The target was a bacterial lipoyl synthase, an enzyme that inserts sulfur atoms to complete the lipoyl cofactor; the sequence used may be one domain of it.

Target sequence: MNSLRVSQILSQLGATTVCQHAQCPNIARCFLEGQATFMILGSTCTRQCRFCAVYKSDARPLSVDMDEPSRIREAVRLMNLSYVVITSVTRDDLPDAGSLSFVRTIEAVRSLSKDIKIEVLIPDFQGKALSLKRVLDAGPDVLAHNLETVERLYKDVRPQANYRLSLRLLSQVKEGNLKILTKSSLMLGLGETREELIAALQDLQKCGCDILTLGQYLAPSKNHYPVQEFISREQFKEYEEIAYDLGFKSVMSGPLVRSSYRAQEAYNNSINPNFQIPNPKQIPISKF

The site was mostly loop. Target residues Leu218, Ala219, Phe230, Pro255 and Leu256 offered greasy surface, while Arg29, Lys222, Arg233 and Arg262 made much of the rim positively charged, with Glu229 and Glu234 as acidic exceptions. The binder was a helical miniprotein of 64 residues.

Starting binder sequence: MSLVDELEEIFDEAEDSDDYEELEKVARKIAKKMNNSKDMSDEERMEAQEILMSVYELLEEIEE

Folding the sequences together gives this model.
Amino acid sequence: MNSLRVSQILSQLGATTVCQHAQCPNIARCFLEGQATFMILGSTCTRQCRFCAVYKSDARPLSVDMDEPSRIREAVRLMNLSYVVITSVTRDDLPDAGSLSFVRTIEAVRSLSKDIKIEVLIPDFQGKALSLKRVLDAGPDVLAHNLETVERLYKDVRPQANYRLSLRLLSQVKEGNLKILTKSSLMLGLGETREELIAALQDLQKCGCDILTLGQYLAPSKNHYPVQEFISREQFKEYEEIAYDLGFKSVMSGPLVRSSYRAQEAYNNSINPNFQIPNPKQIPISKF
Amino acid sequence: MSLVDELEEIFDEAEDSDDYEELEKVARKIAKKMNNSKDMSDEERMEAQEILMSVYELLEEIEE
């Protein structure tokens, strides 16, 4: 399915992908690989993170659209997707922080096939334990929550978020259901030191985080938090090796990497510890 | 000439290359120039980051 057909399907159904809103450079690659990341609960975030391209819309968050799960289900069917990522903007305005919409969307996609893998990328739900429990009980294959940056930088980059709350959320997934893989991501080049990054990776490992992505922070506009450093490919490779040494099951580390970058590959690597993603010229044949 | 103009020339000379090691040296050179510049405006940094990402996209295409 080419990117033009994907866009036509999404437009006809009124379904939204994160790549369209965030201007992701990997949009064509994701669609060609049978993967898409759907954004639910509208495009208006209730927080003012300084790194996020999606955030700068005005106006009030939309009411919950009860037909959205079925529209996403139909998009998944028409696009013949095998790996589905579901995410939302942060909805602190909702009593459940948006968790029921995640549940309904998981259930809608599950109704198509048991073979479809479902990853959810959730906000922190304001630490509401019932919200997290609902999503765990719905049984995604991967639950992702992005740490985004090191603790020191939260006040400057994510002032309405809490580093320790995000770590606690990831730990609670493992306490609640050990079969769900956990995933987190950091953007590098925000001004973190090497020591601070390694400390953050250790914090994630202590939470039992299985899958890690590390990518280069790129400012979406001149009004966003400025890039402090462009991390070299050698540094990304070094951090990848450090993360594997710490015990992460799957690591994607590089300047073009995003949290949903090759999500199906990351998942497959995490369930088969002897499987390695080779040099692009030597792609192994494996069941994803 | 401006730093962005320099980076554009470096990219233009390399963009047709299929030599992985040459492109990797180019990416490293561009990243170093960007990291070492203290007087680049926010607009110049935005333009420069796009150039650097274009080199990384070329490298990823060769790796595939």

Its helices 2 and 3 faced the target. Everything here, structures and binding effects alike, was computed; no binder was made or tested. Each design was compared with the working design, which it replaced only if it was the better predicted binder.

The first design combined substitutions Y20F and Q49M. On helix 2, binder Tyr20 hydrogen-bonded to target Arg233; on helix 3, Gln49 packed against Leu218 and Phe230 and hydrogen-bonded to the backbone of Ala219. The pair was predicted to be strongly deleterious. The model gave no dependable placement, so new contacts could not be read. One likely factor is that methionine could not replace glutamine's hydrogen bond.

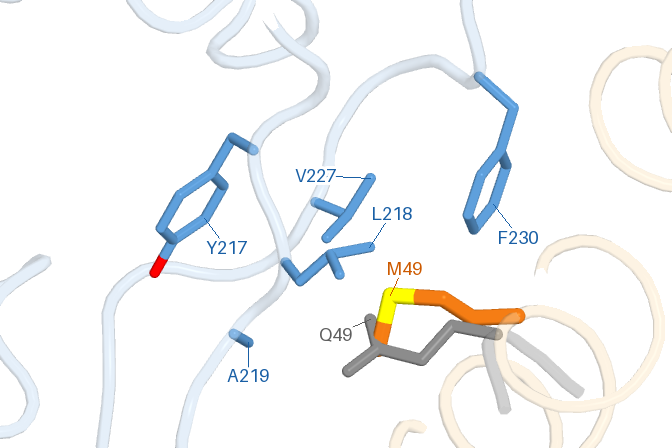
Q49M near target residues Tyr217, Leu218, Ala219, Val227 and Phe230, with the old side chain gray, the new one orange and the target blue. Here and below, any dashes link polar atoms that lie close in one sampled model; the discussion ignores those that don't recur across predictions.

Next came R45W and E63L, both on helix 3. Binder Arg45 only grazed target Val227 and Phe230, whereas Glu63 formed a salt bridge with Arg233. This design was a much poorer predicted binder, again without a trustworthy placement. Leucine's lack of a negative charge to offer Arg233 may have contributed.

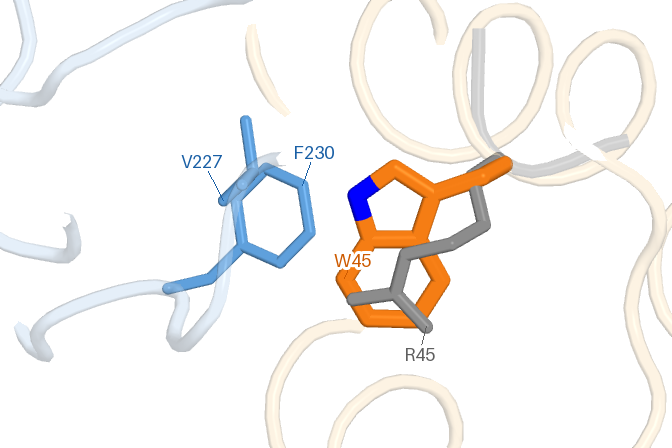
R45W, laid onto the earlier design's pose, near target residues Val227 and Phe230.

D18Q and E24D were then introduced together. Binder Asp18, in a loop, had no lasting target contact; Glu24, on helix 2, paired with target Arg233 but sat close to the like-charged Glu234. The combination was predicted to strengthen binding and became the working design. Asp24 kept both relationships, Gln18 still touched nothing, and the salt bridge from binder Glu43 to Lys222 disappeared. These contacts do not explain the gain.

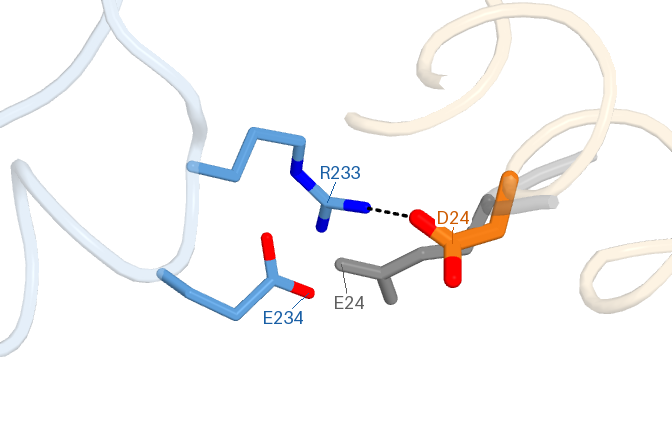
E24D near target residues Arg233 and Glu234.

Y56M and E63D followed on helix 3. Binder Tyr56 packed against target Arg233, Pro255 and Leu256, and Glu63 held its salt bridge to Arg233. The design was predicted to weaken binding. Met56 covered the same three residues, but Asp63 lost Arg233 and rested against Lys281 instead. Binder Glu57 gained contact with Pro25, while Asp42 lost Lys222. Aspartate's shorter side chain probably reached Arg233 less well.

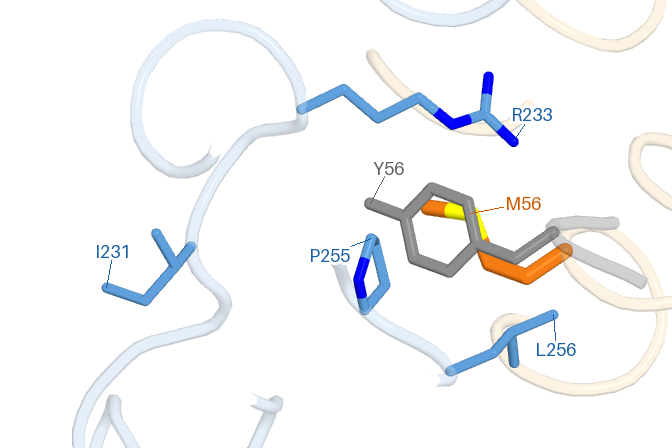
Y56M near target residues Ile231, Arg233, Pro255 and Leu256.

The next design carried M34Y, Q49V and E60R. Binder Met34 packed on target Phe230, and Gln49 had the contacts already described. Glu60 bridged Arg29 and Arg262, hydrogen-bonded to Tyr261 and lay on Leu256. The set was predicted to be deleterious. Tyr34 gained contact with Val227, including a hydrogen bond to its backbone, and Val49 kept only packing. Arg60 retained just Leu256, probably because its positive charge was ill suited to a pair of arginines. Binder Asp42 and Leu59 also lost their contacts with Lys222 and Arg233.

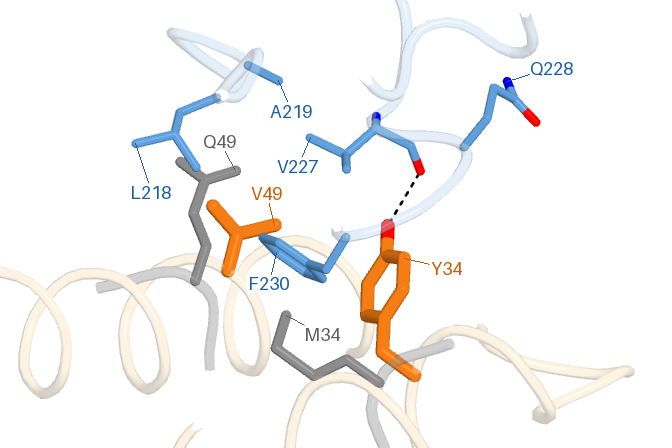
Q49V and M34Y near target residues Leu218, Ala219, Val227, Gln228 and Phe230.

D24E, Y56F and E64K were tried together. Binder Asp24 paired with target Arg233, Tyr56 packed as before, and Glu64, at the C-terminal end, bridged Arg29 and Arg262. This was a poorer predicted binder. Glu24 held Arg233 only weakly, Phe56 kept all its packing, and Lys64 had no stable contact, plausibly because its positive charge was repelled by the arginines. Nearby, binder Glu43 regained its Lys222 salt bridge as Asp42 lost that residue.

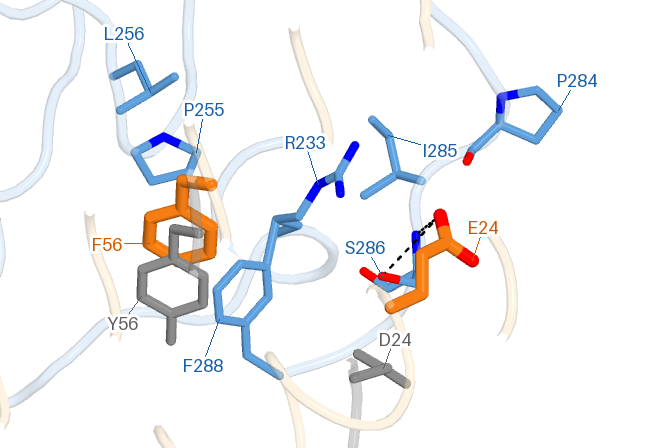
Y56F and D24E near target residues Arg233, Pro255, Leu256, Pro284, Ile285, Ser286 and Phe288.

N35D was paired with E63D. On helix 2, binder Asn35 packed against target Glu229 and Phe230 and hydrogen-bonded to the backbone of Phe230; Glu63 still bridged Arg233. The design was predicted to weaken binding greatly. Asp35 kept the packing and the hydrogen bond, but its negative charge now lay near Glu229, a likely source of repulsion. Asp63 made no steady contact.

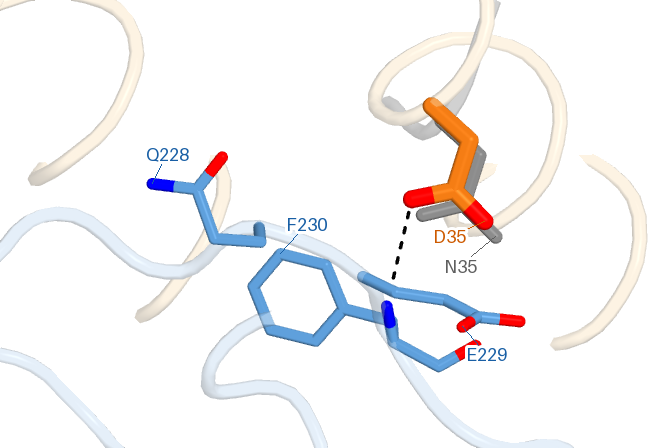
N35D near target residues Gln228, Glu229 and Phe230.

Y20D, D42P and M46I came next. Binder Tyr20 hydrogen-bonded to target Arg233, Asp42 packed on Lys222 near the start of helix 3, and Met46 packed on Ala219 and Ser221. Together they were predicted to be beneficial, and all three were carried forward. Asp20 had no settled contact, while Pro42 and Ile46 kept their predecessors' packing. Binder Glu43 regained both packing and a salt bridge at Lys222. Proline is often well tolerated near the start of a helix, which may have helped.

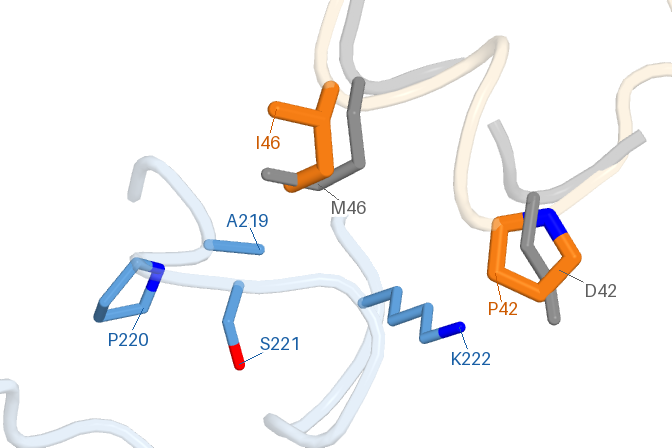
M46I and D42P near target residues Ala219, Pro220, Ser221 and Lys222.

I46E, M53L and Y56L all fell on helix 3. Binder Ile46 packed on target Ala219 and Ser221, Met53 on Leu218, and Tyr56 on Arg233, Pro255 and Leu256. Predicted binding weakened greatly. Leu53 and Leu56 preserved those contacts, but Glu46 made only slight contact with Pro220 and Ser221; a charged group was probably a poor substitute for a greasy one there. Binder Pro42 and Glu43 lost their packing on Lys222, and Glu60 lost Arg29.

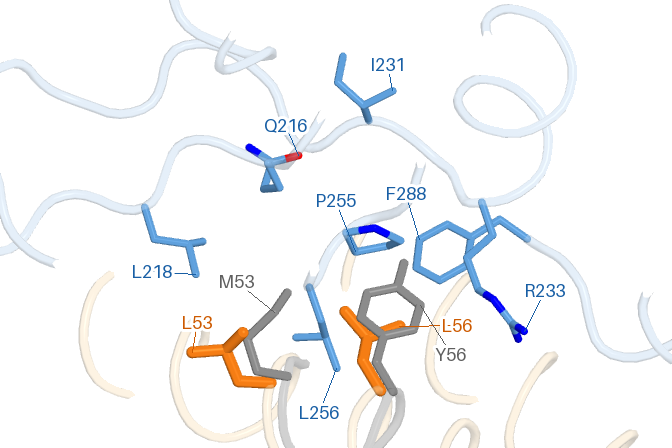
Y56L and M53L near target residues Gln216, Leu218, Ile231, Arg233, Pro255, Leu256 and Phe288.

Another design joined I46F, E63L and E64K. The binder residues replaced were Ile46, against target Ala219 and Ser221; Glu63, bridged to Arg233; and Glu64, bridged to Arg29 and Arg262. The result was a far poorer predicted binder. Phe46 kept only Ser221, Leu63 hardly met Arg233, and Lys64 put like charge beside Arg29. Binder Glu60 also lost Arg262. Removing negative charge from this arginine-rich edge was a likely cost.

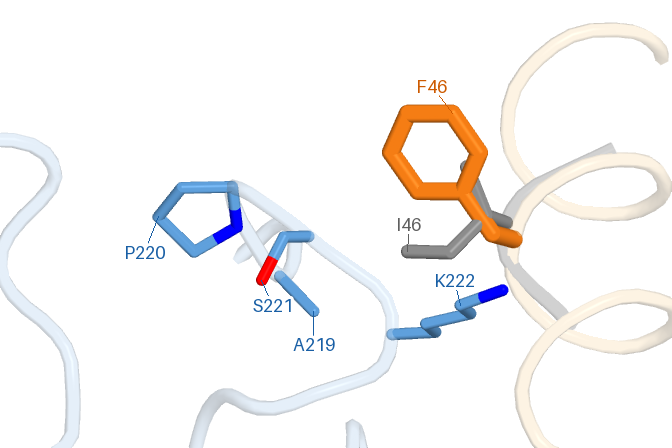
I46F near target residues Ala219, Pro220, Ser221 and Lys222.

R45S, L59M and E60D were combined on helix 3. Binder Arg45 lightly touched target Pro226, Leu59 packed on Arg233, and Glu60 joined Arg29, Arg262, Tyr261 and Leu256. The trio was predicted to be deleterious. Ser45 touched nothing steadily and Met59 kept Arg233, but Asp60 retained only Leu256, perhaps because it was shorter. A new salt bridge from binder Asp20 to Arg233 did not prevent the loss.

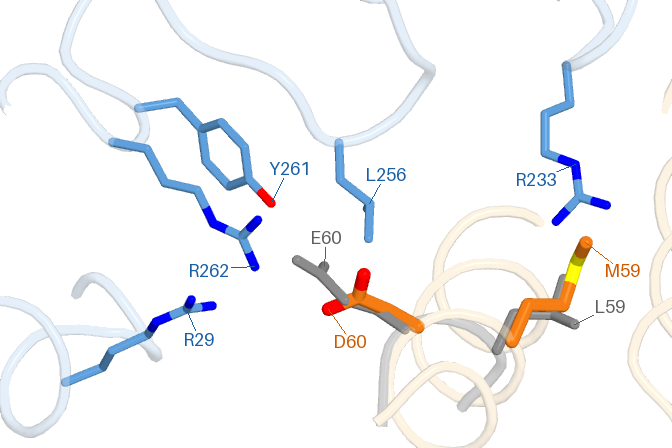
E60D and L59M near target residues Arg29, Arg233, Leu256, Tyr261 and Arg262.

D24N, M53G and E64K were then combined. Binder Asp24 bridged target Arg233, Met53 covered Leu218, and Glu64 bridged Arg29 and Arg262. Binding was predicted to weaken greatly. Asn24 kept a hydrogen bond to Arg233, but neither Gly53 nor Lys64 held a steady contact. Binder Glu57 lost Leu256, and Glu60 lost Arg262. Glycine, having no side chain, probably left Leu218 poorly covered.

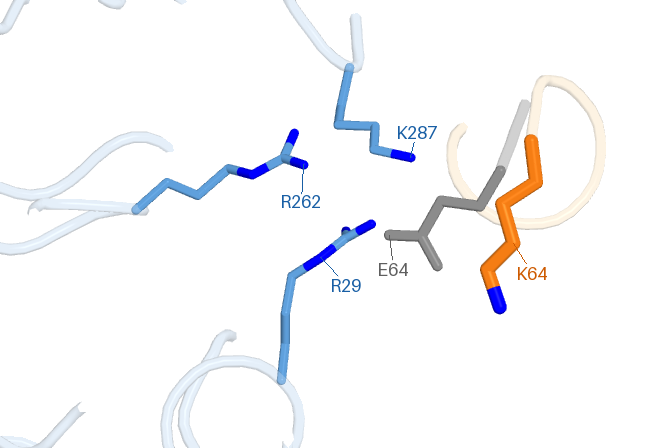
E64K near target residues Arg29, Arg262 and Lys287.

D24G, N35R and E60K removed three polar anchors: binder Asp24 at target Arg233, Asn35 at Glu229 and Phe230, and Glu60 at Arg29, Arg262, Tyr261 and Leu256. The design was predicted to be strongly deleterious. Gly24 and Arg35 kept only marginal contact with their former partners. Lys60 hydrogen-bonded to Asn26 but brought like charge close to Arg262, a probable penalty.

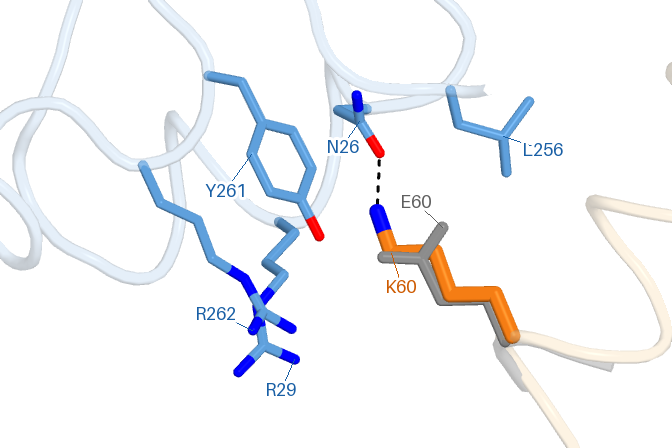
E60K near target residues Asn26, Arg29, Leu256, Tyr261 and Arg262.

R28M and I46W followed. On helix 2, binder Arg28 formed a salt bridge with target Glu234; Ile46 packed on Ala219 and Ser221. This too was a much poorer predicted binder. Trp46 kept its packing and added a hydrogen bond to the backbone of Ala219, but Met28, unable to pair with Glu234, had no steady contact; that lost charge pairing may have mattered. Binder Pro42 and Glu57 also lost Lys222 and Leu256.

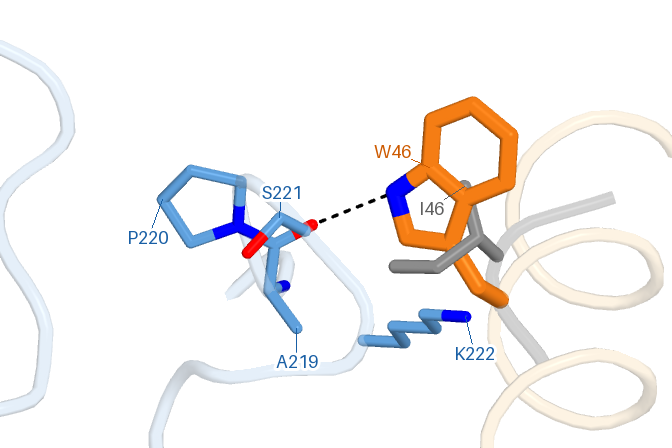
I46W near target residues Ala219, Pro220, Ser221 and Lys222.

I46V, Q49E and L52V altered one face of helix 3. Binder Ile46 packed on target Ala219 and Ser221, Gln49 on Leu218 and Phe230 with its hydrogen bond to the Ala219 backbone, and Leu52 on Phe230. Predicted binding fell sharply. Glu49 kept its contacts and added Val227, Val52 kept Phe230, and binder Met53 gained Leu256. Val46, however, lost Ala219, perhaps because it was smaller.

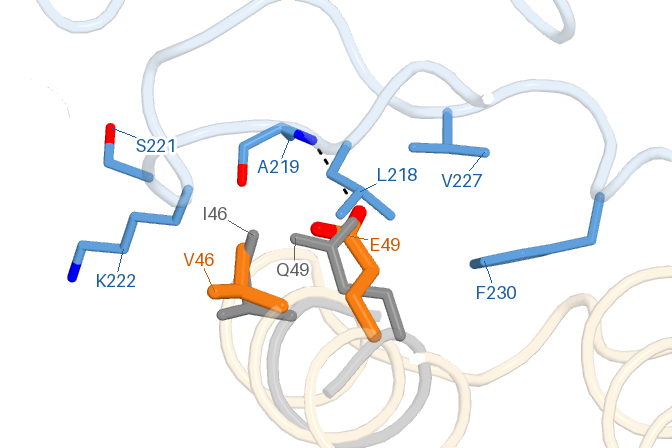
Q49E and I46V near target residues Leu218, Ala219, Ser221, Lys222, Val227 and Phe230.

L59Q and E64W were tested next. Binder Leu59 packed on target Arg233, and Glu64 bridged Arg29 and Arg262. The pair was predicted to weaken binding. Gln59 packed on Arg233 and hydrogen-bonded to it, and binder Asp20 gained a salt bridge there. Trp64 merely packed on Arg29, which probably made poor compensation for lost polar pairing.

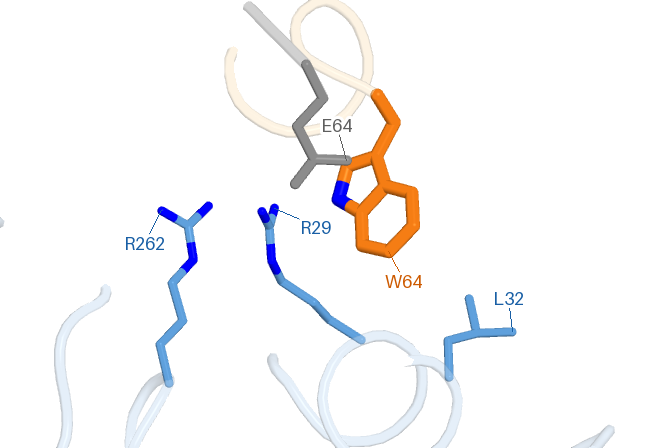
E64W near target residues Arg29, Leu32 and Arg262.

E13N, L59I and E64Q formed the last design. Binder Glu13, on helix 1, had no steady target contact; Leu59 packed on target Arg233, and Glu64 bridged Arg29 and Arg262. The set was predicted to be beneficial and was adopted. Asn13 remained without contact, Ile59 kept Arg233, and Gln64 exchanged its salt bridges for a hydrogen bond to Arg29. The contacts do not account for the improvement.

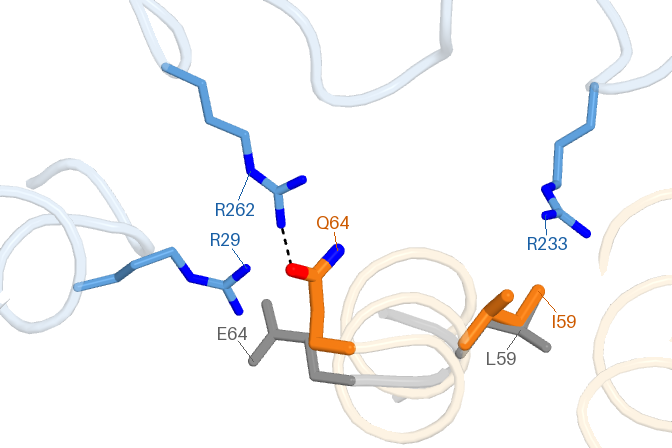
E64Q and L59I near target residues Arg29, Arg233 and Arg262.

This last design was the overall best, and a far better predicted binder than the starting one.

Final binder sequence: MSLVDELEEIFDNAEDSQDDEELDKVARKIAKKMNNSKDMSPEERIEAQEILMSVYELIEEIEQ

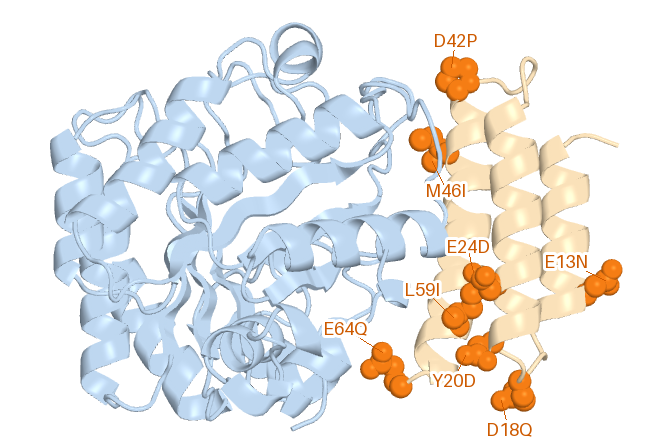
The whole final complex, with the target pale blue, the binder pale orange and side chains that differ from the start shown as orange spheres.

Because substitutions always came in groups, the lessons are tentative. The predictions favored a greasy strip on helix 3: isoleucine at 46 against target Ala219 and Ser221, leucine at 52 on Phe230, methionine at 53 on Leu218, and tyrosine at 56 over Pro255 and Leu256. Leucine or isoleucine suited position 59. On helix 2, methionine at 34 also served Phe230. Designs with glutamate, phenylalanine, tryptophan or valine at 46 all fared much worse, although some kept their packing.

Around that strip, the target's arginines favored acidic partners: aspartate at 24 and glutamate at 63 for Arg233, and glutamate at 60 for Arg29 and Arg262. Every design that shortened Glu60 or reversed its charge lost predicted binding. Position 64 tolerated glutamine, but lysine and tryptophan appeared only in weaker designs. Glu43 served Lys222, with proline accepted beside it at 42. The predictions also favored glutamine at 49 and asparagine at 35, both bonded to target backbone, and arginine at 28 opposite Glu234. The main things to avoid were positive charge facing the arginines, negative charge near Glu229, and loss of the side chain covering Leu218. A preserved contact alone did not guarantee a better prediction.